The target was the DUF1850 domain-containing protein from Halalkalibacter oceani.

Target sequence: MKGRLFIVLLCLTACADSGEMTLVVQHQENYEIYKEVQHLKAGDTFSLMWVHSVEHTPWRETYQLTDDGELELIETAFQSFGAGVPHQKGEMTVEHGEVIVRNLDERIDALRWIHSHHVGFELMVDGEPVFQAEDLPHFEKIEIRALPN

Starting minibinder sequence: QASEEEWDEVEDDLDDAIENADTVEEALGMLDESPYFKVIYMNPGNRPPTVTISLPPEFGGLELDLVGDEVESLEDFLEGLAEFKARVREFRNQ

In silico complex, binder last:
């Protein structure tokens, strides 16, 4: 470590490894953490999926992590034109029986919902499930948030 | 196709929420306990909250979508439920 002036600079800026983030799934009020996904970066995505109706048609929202720890909604996909259709923004296409809306230009600090075992909420990261509905408490206020590592 | 008993139970479950809930969350919980309704509540914080309440295909696949003040105000929420009940009854009576 004889490049010590250089080391001091590098060690102080090693906190710039702040490019890594942890996705947390936690309770909105008491902050109990149910799940974590570590080693994520800006540009990484996750999808929250659920079954919108008993026709068993999935609804999916895909979010992208941003440099400042926000979540950008980049895609919504659904199969029914019911009341849940996005209201104002985006470009709509139909692909393999799904309606997909992109370019939504919406950022949020956390994705919040009331969890239900009856709706089949599932979180996917890199095509791998992080939780299924049964893993989280029924009818509790849950949030997904990206935290700096 | 839903039976008359099932339709009665759907309408009863709506009535129970409309008549007895003191908060939007309580109304959602009552409907969530019903075997017929699916309830989705999303509140991302930077955009208005939304509620979707849906019935399965044998009940016409009817859905109610509420946004913003229709979710945050109990009065507006219950008015939305009452309008949804009217749609349910209209479909039932076709």

All structures here were computer models, and all effects on binding were predicted from them rather than measured.

## Design 1: position 44

Computed for arginine in place of the binder's Pro44: much tighter binding to the target. Pro44, on the binder's first strand, had rested against the target's Ile108. Arginine kept that contact and added a salt bridge to the target's Glu61, which the binder's Arg47 gave up. The gain may have come from a side chain that could both lie along a hydrophobic residue and reach an acid with its charged tip. This design became the incumbent.

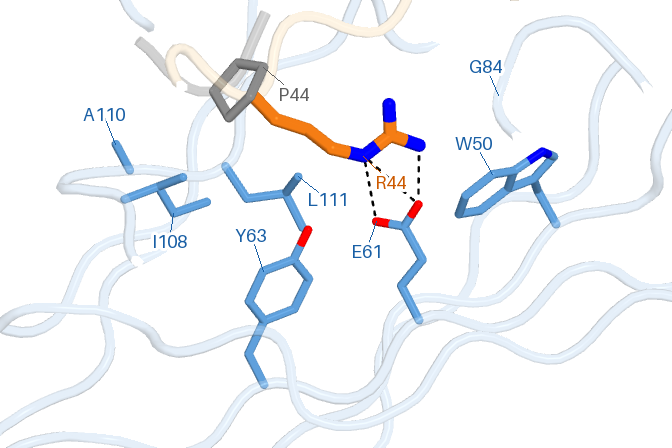
Arginine (orange) in place of Pro44 (gray), with target residues in blue, including Glu61, Tyr63 and Ile108. Throughout, dashed lines are the polar contacts of just the one model drawn; the text goes by what most predictions agree on, which may be fewer bonds.

## Design 2: position 42

The variant with aspartate in place of the binder's Met42 was expected to bind far more weakly than the incumbent. From the first strand, Met42 had nestled against the target's Trp50, Trp113 and Phe121. With aspartate, the binder could not be placed reliably on the target, so there were no new contacts to interpret. A short, charged side chain was probably a poor match for aromatic rings that had accommodated a long, nonpolar one. Met42 stayed.

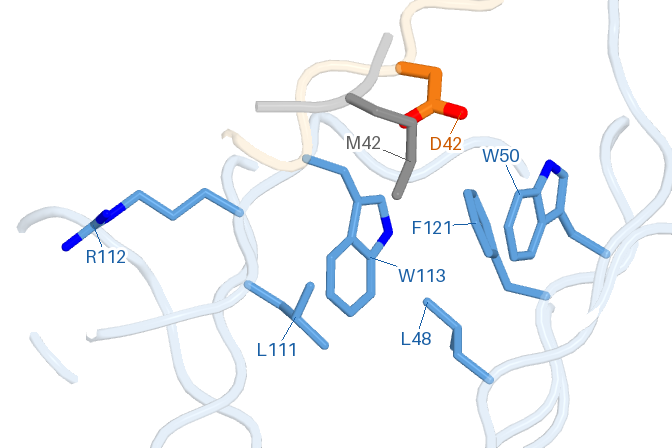
Aspartate in place of Met42, with the target's Trp50, Trp113 and Phe121.

## Design 3: position 43

Putting glutamine in place of the incumbent's Asn43 improved its predicted grip on the target. Both residues made the same backbone-to-backbone hydrogen bond from the first strand to the target's Arg112. The differences lay in the following loop, where the binder's Gly45 gained backbone hydrogen bonds to the target's Ala110 and Arg112, and the binder's Asn46 lost touch with the target's Ile108. The benefit therefore looked indirect, perhaps a small backbone shift that extended the pairing between the chains. This design became the incumbent, carrying Arg44 and Gln43.

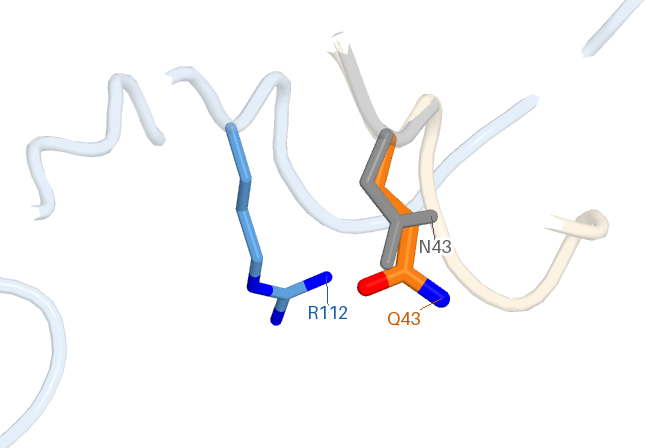
Glutamine in place of Asn43, with the target's Arg112.

## Design 4: position 54

With glutamine in place of the binder's Ser54, the modelled interface bound about as well as the incumbent's. Ser54, on the second strand, had only grazed the target's Ser53. The longer glutamine lay against the target's His52 and Ser53, hydrogen bonding to the histidine and to the serine's backbone. These bonds may have done little more than replace bonds to water. The edit was not kept.

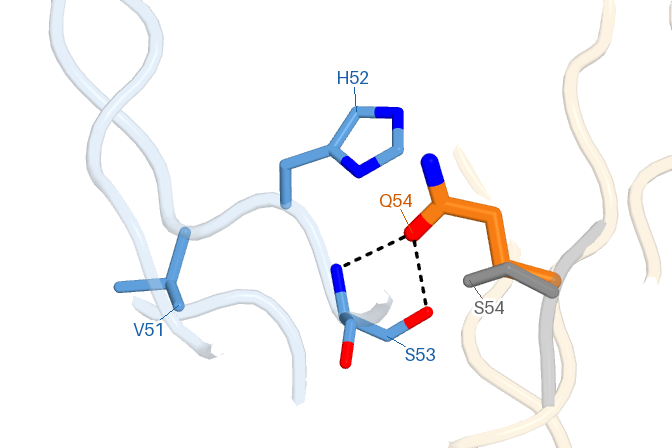
Glutamine in place of Ser54, with the target's Val51, His52 and Ser53.

## Design 5: position 25

With threonine in place of the binder's Glu25, predicted affinity seemed about the same as the incumbent's. Glu25, on the second helix, had formed a salt bridge with the target's Lys141. Threonine, short and neutral, merely brushed that lysine and the target's Phe139, which suggested that the charge pair had been worth little. Glu25 remained.

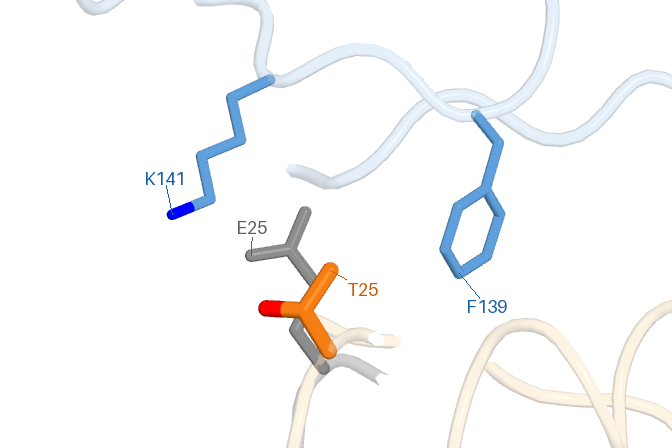
Threonine in place of Glu25, with the target's Phe139 and Lys141.

## Design 6: position 41

Computed for phenylalanine in place of the binder's Tyr41: essentially unaltered binding. Both rings lay against the target's Trp113 and Ile114, and the backbone hydrogen bond from the first strand to Ile114 persisted. The tyrosine hydroxyl, the only difference between the two, appeared dispensable. The incumbent kept its tyrosine.

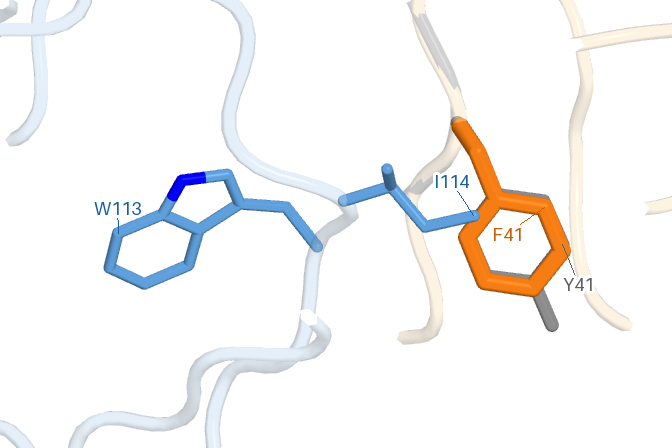
Phenylalanine in place of Tyr41, with the target's Trp113 and Ile114.

## Design 7: position 25

The variant with glutamine in place of the binder's Glu25 was expected to bind on par with the incumbent. The neutral amide gave up the salt bridge to the target's Lys141 and leaned on the target's Ile114 instead. Elsewhere, the binder's Leu28 came against the target's Phe139, and the binder's Thr52 against the target's His52. As with threonine, losing the charge had no evident cost. The edit was set aside.

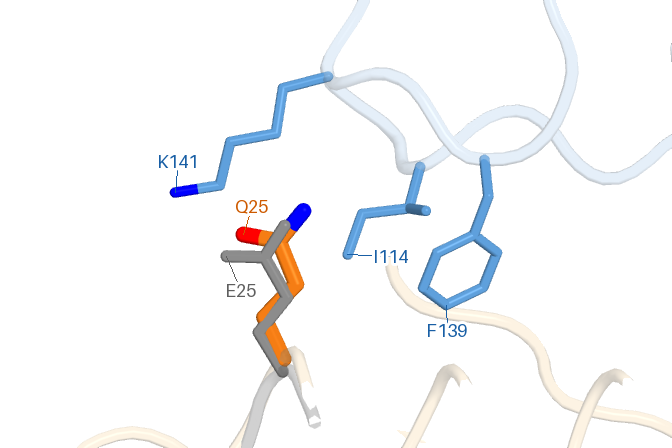
Glutamine in place of Glu25, with the target's Ile114, Phe139 and Lys141.

## Design 8: position 38

Putting serine in place of the incumbent's Lys38 left its predicted grip about the same. Lys38, on the first strand, had lain against the target's Ser53, whereas the small serine hardly reached the target's Ser53 and Val119. The binder's Glu25 also settled against the target's Lys141. Neither the length nor the charge of the lysine seemed important, and the incumbent was unchanged.

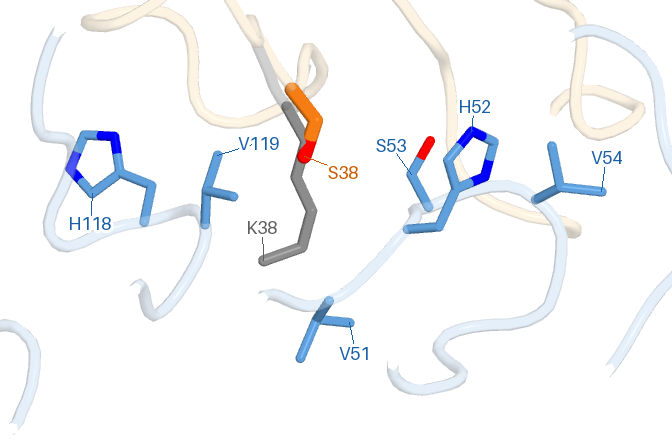
Serine in place of Lys38, with the target's His52, Ser53, His118 and Val119.

## Design 9: position 58

With threonine in place of the binder's Glu58, the modelled interface bound much as the incumbent's did. Neither residue made lasting contact with the target from this loop position, which probably explained why removing the charge mattered so little. The edit was not carried forward.

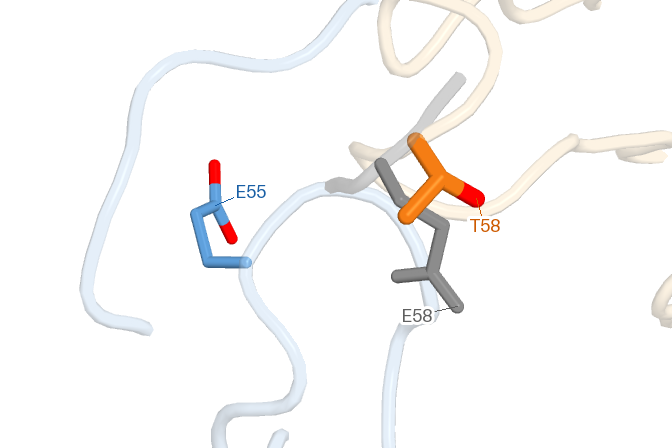
Threonine in place of Glu58, with the target's Glu55.

## Design 10: position 44

With leucine in place of the binder's Arg44, predicted affinity was far lower than the incumbent's. Leucine lost both the salt bridge to the target's Glu61 and the contact with the target's Ile108, resting on the target's Leu111 instead. The binder's Lys38 also came away from the target's Ser53. A new hydrophobic contact apparently could not make up for arginine's combination of charge and reach. Arg44 was retained.

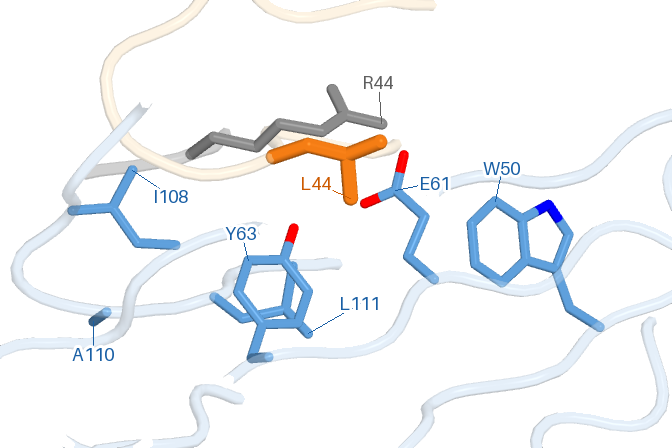
Leucine in place of Arg44, with the target's Glu61, Ile108 and Leu111.

## Design 11: position 25

Computed for aspartate in place of the binder's Glu25: binding about equal to the incumbent's. The shorter acid still formed the salt bridge with the target's Lys141. Since threonine and glutamine had fared similarly without that bridge, the position appeared tolerant of changes in both length and charge. Glutamate stayed.

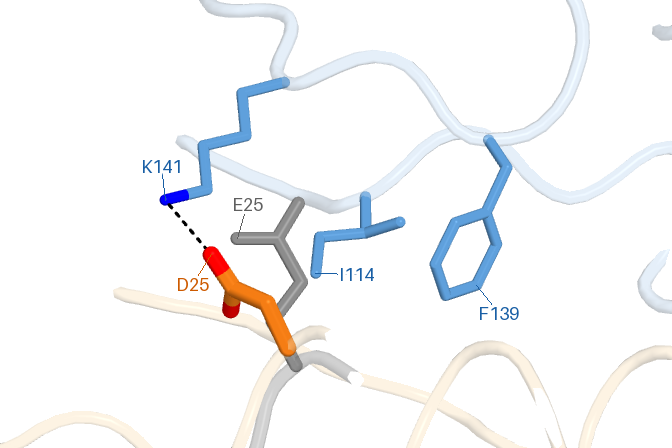
Aspartate in place of Glu25, with the target's Ile114, Phe139 and Lys141.

## Design 12: position 58

The variant with aspartate in place of the binder's Glu58 was expected to match the incumbent in binding. The edit shortened the side chain while keeping its charge, and this loop residue still had no persistent partner on the target. As with threonine, there seemed to be little to gain or lose, and the edit was dropped.

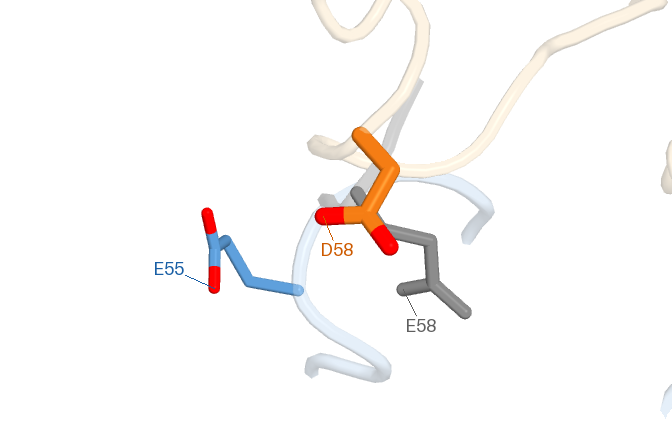
Aspartate in place of Glu58, with the target's Glu55.

## Design 13: position 44

Putting valine in place of the incumbent's Arg44 loosened its predicted grip, though less severely than leucine had. Valine preserved the contact with the target's Ile108 but could not form the salt bridge to the target's Glu61. The binder's Leu28 also gained contact with the target's Phe139.

Proline, leucine and valine all lacked the bridge and all fell short of arginine, which pointed to the value of a positive charge here. Keeping hold of Ile108 may have softened valine's loss relative to leucine's. The incumbent kept Arg44.

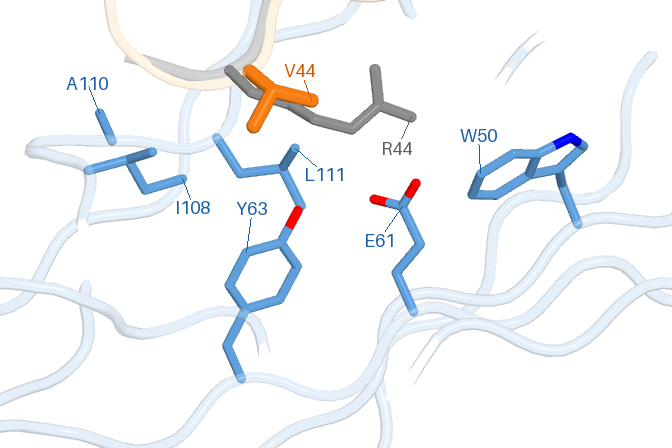
Valine in place of Arg44, with the target's Glu61, Ile108 and Leu111.

## Design 14: position 38

With threonine in place of the binder's Lys38, the modelled interface bound about as well as the incumbent's. Threonine sat against the target's Ser53, as lysine had. Serine had nearly lost that contact with the same result, so it probably contributed little. Lys38 remained.

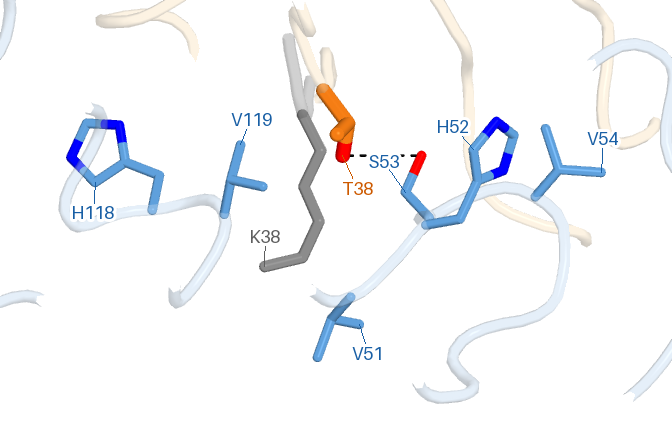
Threonine in place of Lys38, with the target's His52, Ser53 and Val119.

## Design 15: position 57

With arginine in place of the binder's Pro57, predicted affinity seemed much the same as the incumbent's. The loop proline had only skimmed the target's Glu55, while arginine formed a salt bridge with it. The binder's Thr52 also met the target's His52. The added contacts did not explain the flat result, although a charge pair between loops may gain little when water competes for both partners. The edit was not adopted.

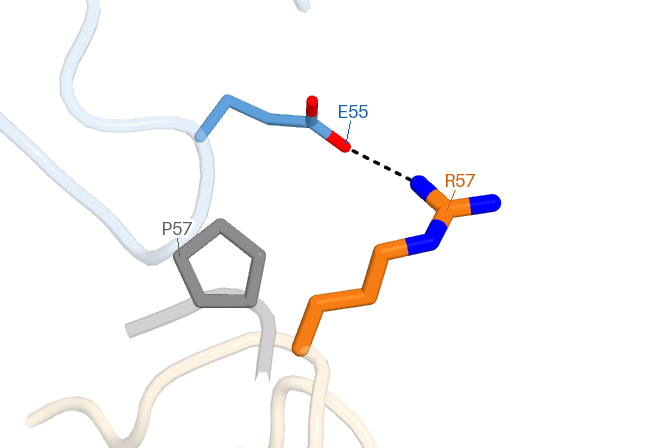
Arginine in place of Pro57, with the target's Glu55.

## Design 16: position 56

Computed for alanine in place of the binder's Pro56: no appreciable change in binding. Neither residue engaged the target consistently from this loop, and the backbone restraint of proline did not appear necessary for the interface. The incumbent stood.

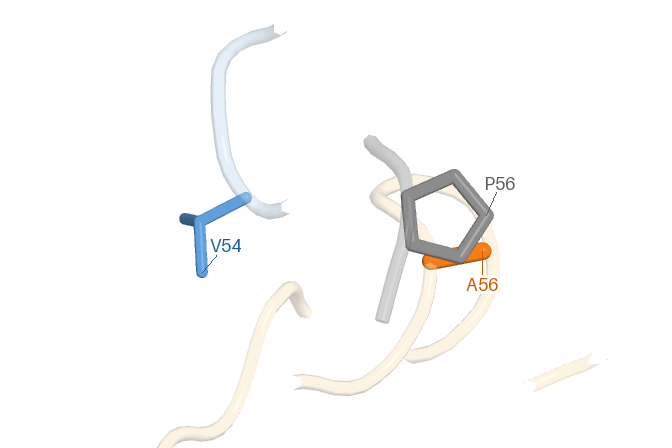
Alanine in place of Pro56, with the target's Val54.

## Final design

The best was design 3, which carried arginine in place of Pro44 and glutamine in place of Asn43. It was predicted to bind far better than the starting design, and its interface was modelled with confidence.

Final sequence: QASEEEWDEVEDDLDDAIENADTVEEALGMLDESPYFKVIYMQRGNRPPTVTISLPPEFGGLELDLVGDEVESLEDFLEGLAEFKARVREFRNQ

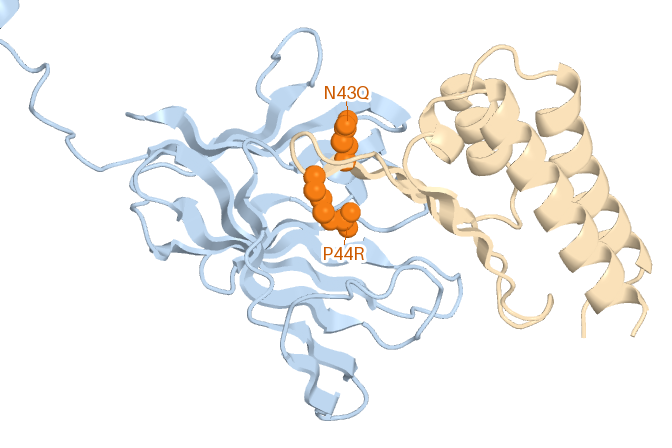
The whole final complex, with the target in pale blue, the binder in pale orange and the side chains that differ from the start as orange spheres.

## What the predictions favored

The predictions favored an interface built around the binder's first strand and the loop after it. The backbones of the binder's Tyr41, Gln43 and Gly45 paired with the target's Ile114, Arg112 and Ala110. Glutamine was preferred to asparagine at 43, apparently for its effect on this pairing, and either aromatic residue tried served at 41.

Binder positions 42 and 44 were the most sensitive. Position 42 favored the nonpolar methionine, lodged among the target's Trp50, Leu111, Trp113 and Phe121, and aspartate was the residue to avoid. Position 44 favored long, positively charged arginine, which touched the target's Ile108 and paired with its Glu61. Proline, valine and leucine were all poorer choices there.

Other contacts in the final model went untested. The binder's Ile40 lay on the target's Trp50 and Val119, its Asp32 hydrogen bonded to the target's Ser116, His118 and His138, and its Arg47 paired with the target's Glu106. Binder positions 25, 38, 54 and 56 to 58 tolerated every edit tried, and extra hydrogen bonds or salt bridges among them brought no predicted gain.